# Nanobody mutations against a Mobiluncus curtisii helix-turn-helix protein

The surface this nanobody covers runs along the target's N-terminal loop and across the following helix, where hydrophobic side chains lie among charged ones. The target is a DNA-binding helix-turn-helix protein from Mobiluncus curtisii. All structures and outcomes here are computed, from models assessed where the chains meet, and none is measured.

Target sequence: MDMEIVETPVDTPEKFGQLIRMRRVIFDYTQENLAEKAGVSRMAIKRLEAGNPNVRLDTALKAAQAVGVPLPTILEGNPK

Starting nanobody: EVQLVESGGGLVQAGGSLRLSCVASGISSSIKNGAWYRQPPGNERDWVATIYGSKLKYADSVKGRFTVSRDNAKNTLYLQMNSLEPEDTATYYCWDSNRLIWGQGTLVTVSS

Here is the predicted structure of the unmutated complex.
Amino acid sequence: MDMEIVETPVDTPEKFGQLIRMRRVIFDYTQENLAEKAGVSRMAIKRLEAGNPNVRLDTALKAAQAVGVPLPTILEGNPK
Amino acid sequence: EVQLVESGGGLVQAGGSLRLSCVASGISSSIKNGAWYRQPPGNERDWVATIYGSKLKYADSVKGRFTVSRDNAKNTLYLQMNSLEPEDTATYYCWDSNRLIWGQGTLVTVSS
Repeated sequence: MDMEIVETPVDTPEKFGQLIRMRRVIFDYTQENLAEKAGVSRMAIKRLEAGNPNVRLDTALKAAQAVGVPLPTILEGNPK
Repeated sequence: EVQLVESGGGLVQAGGSLRLSCVASGISSSIKNGAWYRQPPGNERDWVATIYGSKLKYADSVKGRFTVSRDNAKNTLYLQMNSLEPEDTATYYCWDSNRLIWGQGTLVTVSS
């Protein structure tokens, strides 16, 4: 299934979370299904989709991979 | 800049129907794919329905009662809400999946 191009930079946790949630819904995944596919907890998925800026980079990468979102070569995130 | 404008909200009695509209403002603006969310008073914003290409997806709480659609000629997304219940009372927001932007919201109040 071809996904359409997002017409704005995905440069905030809120936009990233919205993109992940949209892909999950389109693929008919529950948050629990996505968490299992990504190898993270369901709560981590919930926080990610809500745009929580403190979500671990590892979680964000795993979730994006699980729903086929290509990531840029440079990923802007919160410094730890 | 593109903004989404929802309309069609209001007060309706339980069992009634409303149709919400969402139009993108701005020159050459269009809405292709999007979703409807709602925020009940004092609660978080919840997903309601999504239209993406030919795919239509609904939250379990609205399935069979709500229908999301798109009119490409009018660049408008619709949410047809039937058999409304007091629990459907919320501010309804349109969301554009290509631009990742929200509308301003339209209030729906369902009285018993």

Numbering runs sequentially along each chain, without an antibody scheme. All mutations are in the binder, and target residues are labelled as such. Each variant is built on and compared with the incumbent, the best design so far.

## 1. Positions 33, 52, 95 and 98

With histidine in place of Asn33, methionine in place of Tyr52, asparagine in place of Trp95 and tyrosine in place of Asn98, predicted binding ends up far worse. No reliable complex emerges. The original residues all make hydrogen bonds, Trp95 to target Gln18 and the others to target Glu4, so much anchoring is disturbed at once.

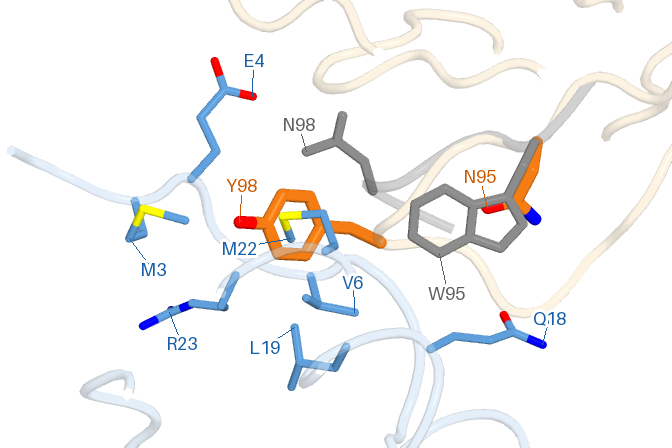
Tyrosine 98 and asparagine 95 overlaid on the earlier pose near target Glu4, Gln18 and Met22, with old side chains gray, new ones orange and target residues blue. Each close-up shows one of several predicted models, with close polar atoms joined by dashes; the text goes by what most predictions agree on, which may be fewer bonds.

## 2. Positions 32 and 57

When it comes to arginine in place of both Lys32 and Lys57, modelled binding stays about where it was. Arg32 gains a salt bridge to target Glu4, while Arg57 trades its predecessor's salt bridge with target Asp28 for hydrogen bonds to the backbone of target Val25 and Ile26. Gains and losses may cancel, and neither mutation is kept.

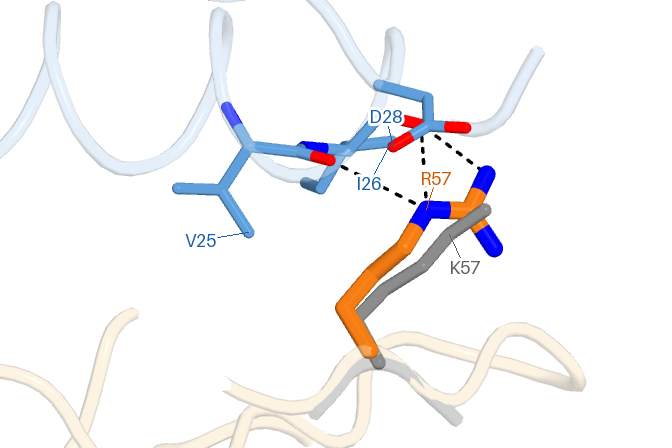
Arginine in place of Lys57, beside target Val25, Ile26 and Asp28.

## 3. Positions 52, 97, 99 and 100

The form with phenylalanine in place of both Tyr52 and Leu100, valine in place of Ser97 and asparagine in place of Arg99 is predicted to grip far less tightly. Its placement is uncertain. It gives up the Tyr52 hydroxyl and the charge that pairs Arg99 with target Glu7, but no single mutation can be blamed.

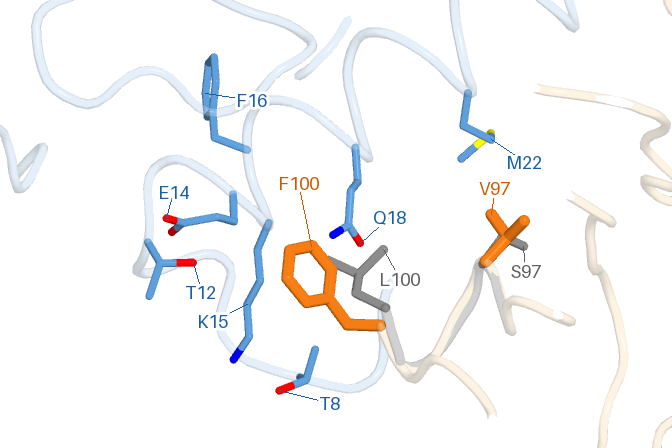
Phenylalanine 100 and valine 97 overlaid on the earlier pose near target Lys15, Gln18 and Met22.

## 4. Positions 33, 57, 98 and 100

With glycine in place of Asn33, histidine in place of Lys57, aspartate in place of Asn98 and lysine in place of Leu100, predicted affinity comes out far behind. The model cannot dock this variant convincingly. Repulsion may contribute: in the incumbent, position 98 touches target Glu4 and Glu7, and position 100 touches target Lys15.

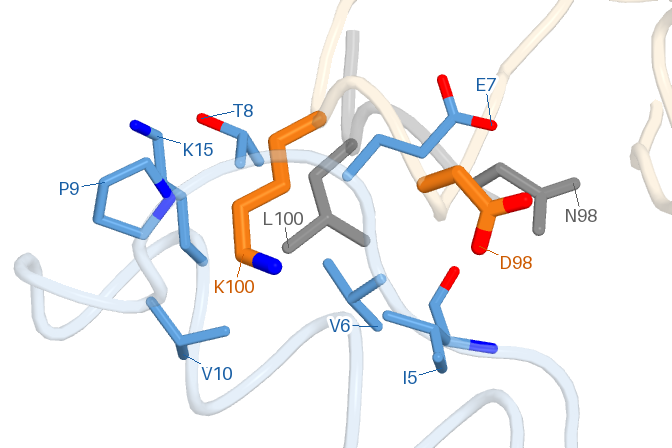
Lysine 100 and aspartate 98 overlaid on the earlier pose near target Glu7 and Lys15.

## 5. Positions 52 and 100

Against the incumbent, histidine in place of Tyr52 with phenylalanine in place of Leu100 ranks about equally for predicted binding. Phe100 spreads further, adding target Val10, Gln18 and Leu19. The smaller His52 loses target Met3, Met22 and the hydrogen bond to the Glu4 backbone, possibly offsetting that gain. The starting design remains the incumbent.

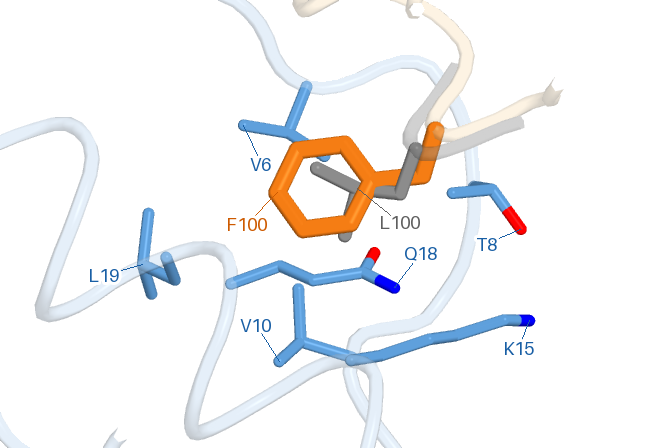
Phenylalanine in place of Leu100, among target Val6, Val10, Gln18 and Leu19.

## 6. Positions 97 and 100

As for tyrosine in place of Ser97 and isoleucine in place of Leu100, the binder ends up binding far better in the prediction. Ser97 touches only target Met22, whereas Tyr97 also lies against target Val6 and Leu19 and hydrogen-bonds to target Arg23. A ring with a polar tip seems suited to this hydrophobic patch with its charged edge. Ile100 retains leucine's contacts and adds target Gln18. The credit is shared, and both CDR3 mutations are carried forward.

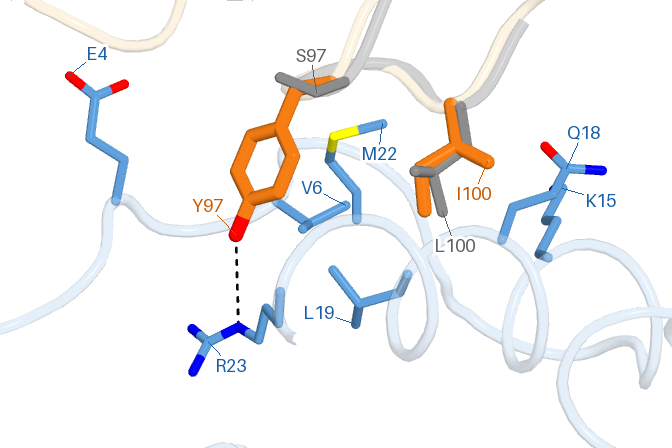
Tyrosine 97 and isoleucine 100 with target Val6, Gln18, Leu19, Met22 and Arg23.

## 7. Positions 55 and 99

With arginine in place of Lys55 and leucine in place of Arg99, computed binding gets far worse, and no dependable arrangement is found. Both original residues only graze the target in the incumbent, so their contacts do not explain the drop.

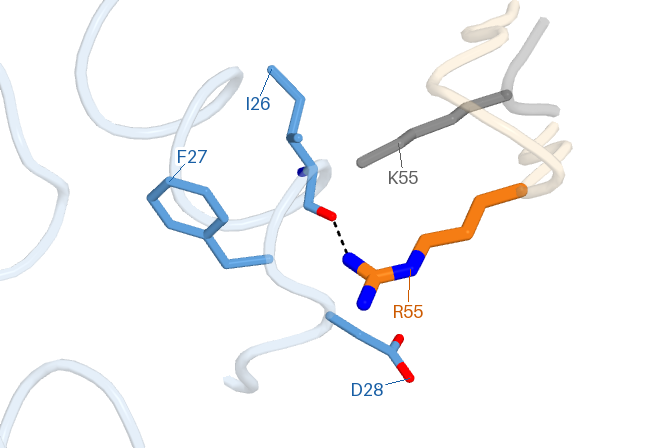
Arginine in place of Lys55, near target Ile26, Phe27 and Asp28.

## 8. Positions 28, 55, 98 and 99

The form with asparagine in place of Ser28, arginine in place of both Lys55 and Asn98, and leucine in place of Arg99 is expected to grip more tightly. Arg98 gives up a hydrogen bond to target Glu4 but forms a salt bridge with target Glu7, keeping the backbone pairing there. Leu99 rests on that same glutamate, and Arg55 reaches target Met1 and the Ile26 backbone.

Since variant 7 shares the mutations at 55 and 99, the difference lies with Asn28, Arg98 or both. Arg98 is the likelier cause, as Asn28 makes no stable contact. All four are carried forward.

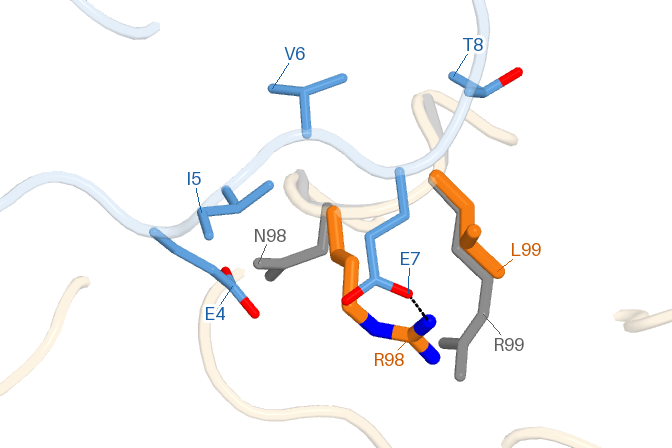
Arginine 98 and leucine 99 along target Glu4 to Thr8.

## 9. Positions 32, 33, 50 and 52

With histidine in place of Lys32, leucine in place of Asn33, isoleucine in place of Thr50 and tryptophan in place of Tyr52, modelled affinity comes out far behind. Leu33 and Trp52 find hydrophobic partners, including target Ile26, but both positions lose their hydrogen bonds to target Glu4. Arg55 also loses its contacts. The added hydrophobic bulk apparently fails to compensate.

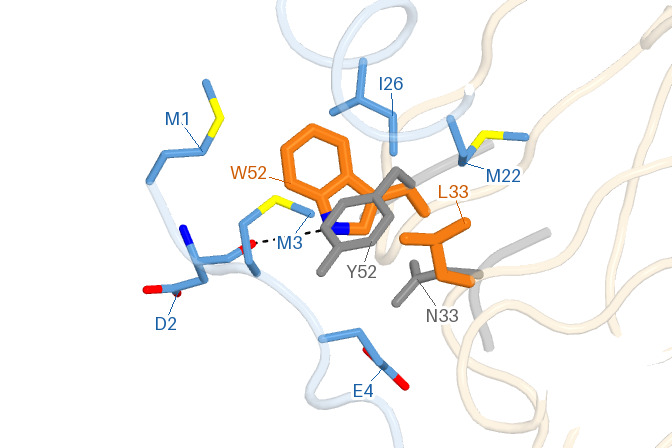
Tryptophan 52 and leucine 33 near target Met3, Glu4, Met22 and Ile26.

## 10. Positions 35, 55, 57 and 100

The variant with leucine in place of Ala35, tyrosine in place of Arg55, isoleucine in place of Lys57 and valine in place of Ile100 ranks far lower for predicted binding. Its binding mode is unresolved. Isoleucine cannot reproduce the Lys57 salt bridge to target Asp28, and leucine might crowd target Met22, which Ala35 already touches.

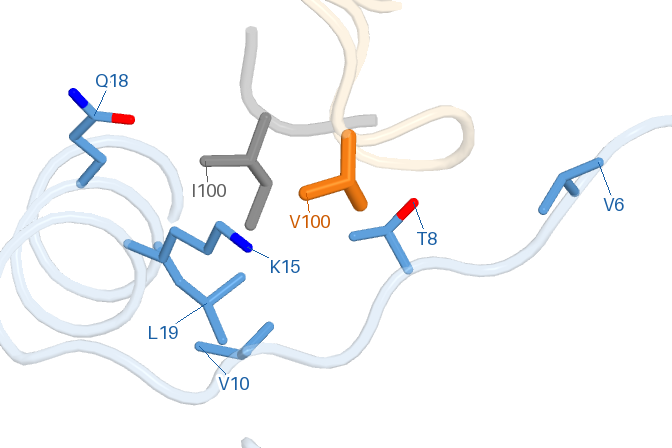
Valine in place of Ile100, near target Val6, Thr8, Lys15 and Gln18.

## 11. Positions 33 and 56

As for threonine in place of Asn33 and lysine in place of Leu56, the binder ends up with better predicted binding. Thr33 keeps the hydrogen bond to target Glu4 and adds one involving backbone. Nearby, Lys32 settles against target Glu4 and Tyr97 reaches target Met3, while Tyr52 releases both. Position 56 has no lasting target contact before or after, so threonine is the more plausible contributor, though it is not tested alone. Both are carried forward.

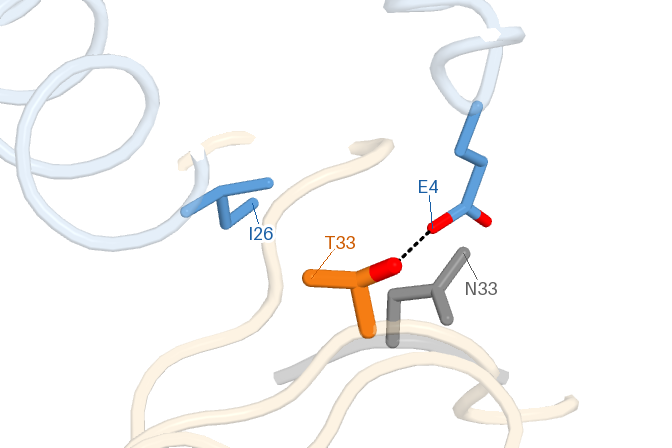
Threonine in place of Asn33, with target Glu4 and Ile26.

## 12. Positions 32 and 100

When it comes to threonine in place of Lys32 and valine in place of Ile100, modelled binding gets far worse. Thr32 hydrogen-bonds to target Glu4 but lacks lysine's complementary charge. Val100, a carbon shorter than isoleucine, no longer reaches target Val6 or Gln18, and binder Tyr37 loses target Arg21. Thinner packing may account for part of the decline.

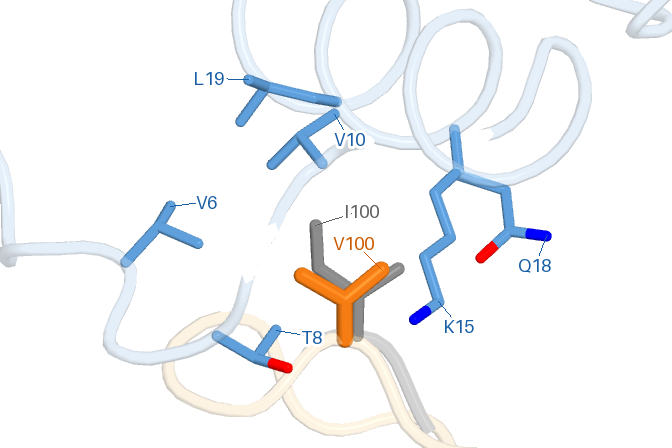
Valine in place of Ile100, with target Val6, Thr8, Lys15 and Gln18.

## 13. Positions 97 and 100

The form with histidine in place of Tyr97 and leucine in place of Ile100 is predicted to grip far less tightly. His97 hydrogen-bonds to target Glu4 but loses target Met3, Leu19 and Arg23, while Leu100 loses target Gln18. This largely undoes the contacts gained in variant 6, suggesting that tyrosine's reach and isoleucine's shape matter, separately or together.

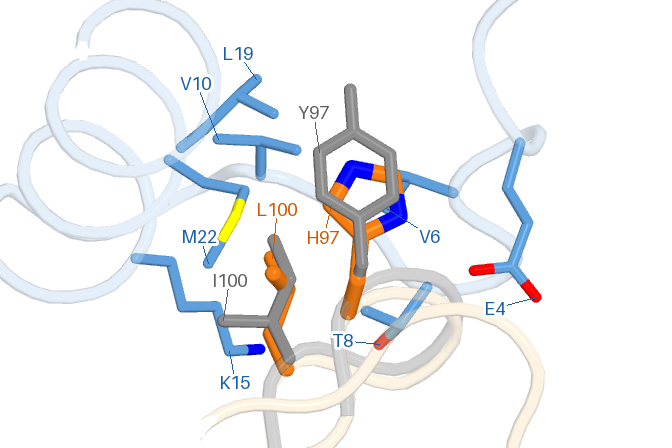
Histidine 97 and leucine 100 near target Glu4, Val6, Leu19 and Met22.

## 14. Positions 33, 52, 95 and 98

With arginine in place of Thr33, alanine in place of both Tyr52 and Trp95, and glycine in place of Arg98, expected affinity comes out far behind. No trustworthy complex forms in the model. Removing the rings that cover target Ile26, Gln18 and Met22, along with the salt bridge to target Glu7, probably strips away too much interface.

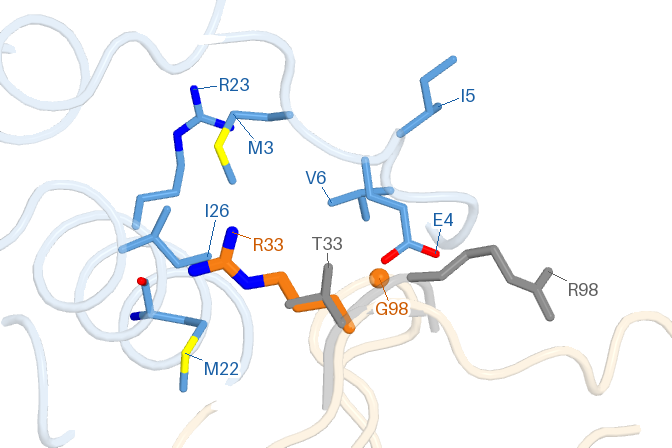
Glycine 98 and arginine 33 overlaid on the earlier pose near target Glu4, Val6 and Ile26.

## 15. Positions 35 and 98

Against the incumbent, phenylalanine in place of Ala35 with alanine in place of Arg98 ranks lower for predicted binding. Ala98 preserves the backbone pairing with target Glu7 but loses the salt bridge. Phe35 contacts target Met22, Val25 and Ile26, yet binder Thr50 and Tyr97 both lose Met22, so the new ring may merely displace existing packing.

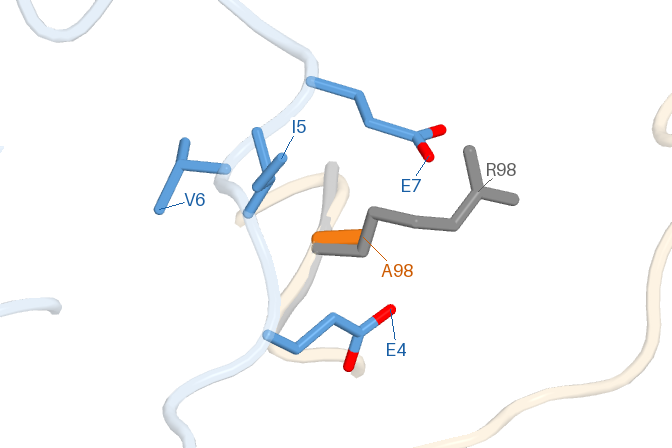
Alanine in place of Arg98, beside target Glu4 to Glu7.

## 16. Positions 55 and 98

With glutamate in place of Arg55 and tyrosine in place of Arg98, the binder ends up binding far worse in the model, with no well-defined position on the target. Arg55 only brushes target Met1, whereas Arg98 pairs with target Glu7. Losing that salt bridge and making the binder more negative beside an acidic loop may both contribute.

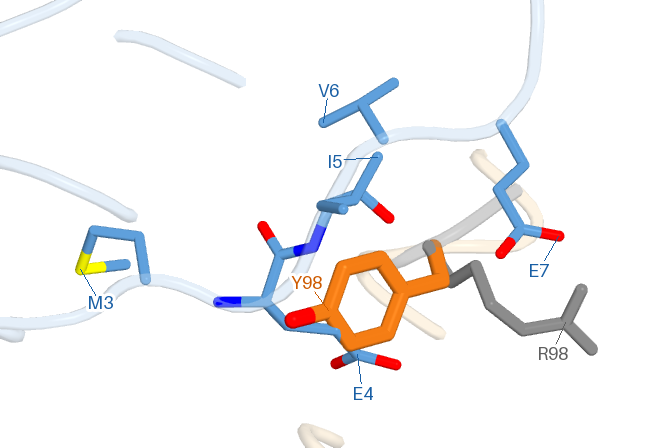
Tyrosine in place of Arg98, overlaid on the earlier pose near target Glu4 and Glu7.

## The final design

Variant 11 is the best overall, combining its mutations with those of variants 6 and 8. Its interface is confidently modelled, and it is predicted to bind far better than the start.

Final nanobody: EVQLVESGGGLVQAGGSLRLSCVASGINSSIKTGAWYRQPPGNERDWVATIYGSRKKYADSVKGRFTVSRDNAKNTLYLQMNSLEPEDTATYYCWDYRLIIWGQGTLVTVSS

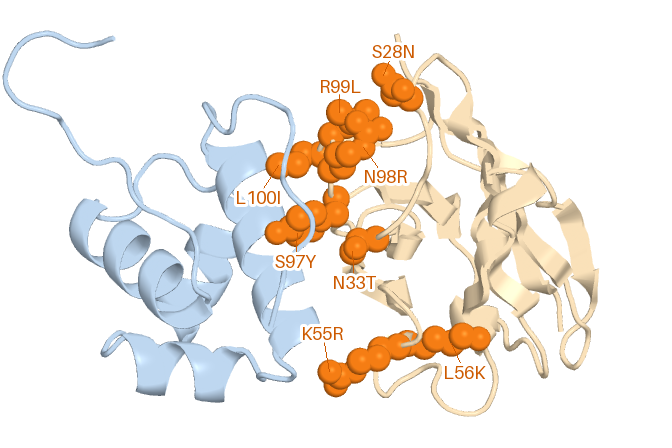
The final complex, with the target pale blue, the binder pale orange and side chains that differ from the start as orange spheres.

## What this target wants

The predictions favor a CDR3 that bridges loop and helix. That means a long aromatic with a polar tip at binder position 97, covering target Val6, Leu19 and Met22 and reaching Arg23, with isoleucine at 100 and Trp95 against target Gln18. At the acidic loop, they favor arginine at 98 for target Glu7 and a small polar residue at 33, preferably threonine, for target Glu4. Binder Tyr37, Trp47, Thr50 and Tyr52 cover the rest of the helix from target Arg21 to Ile26, and Lys57 pairs with target Asp28.

The predictions disfavor variants that shorten 97 or 100, enlarge 35, lose the hydrogen bonding at 33 or put acidic residues at 55 or 98. Every variant changes several positions, so these preferences are inferences from combinations.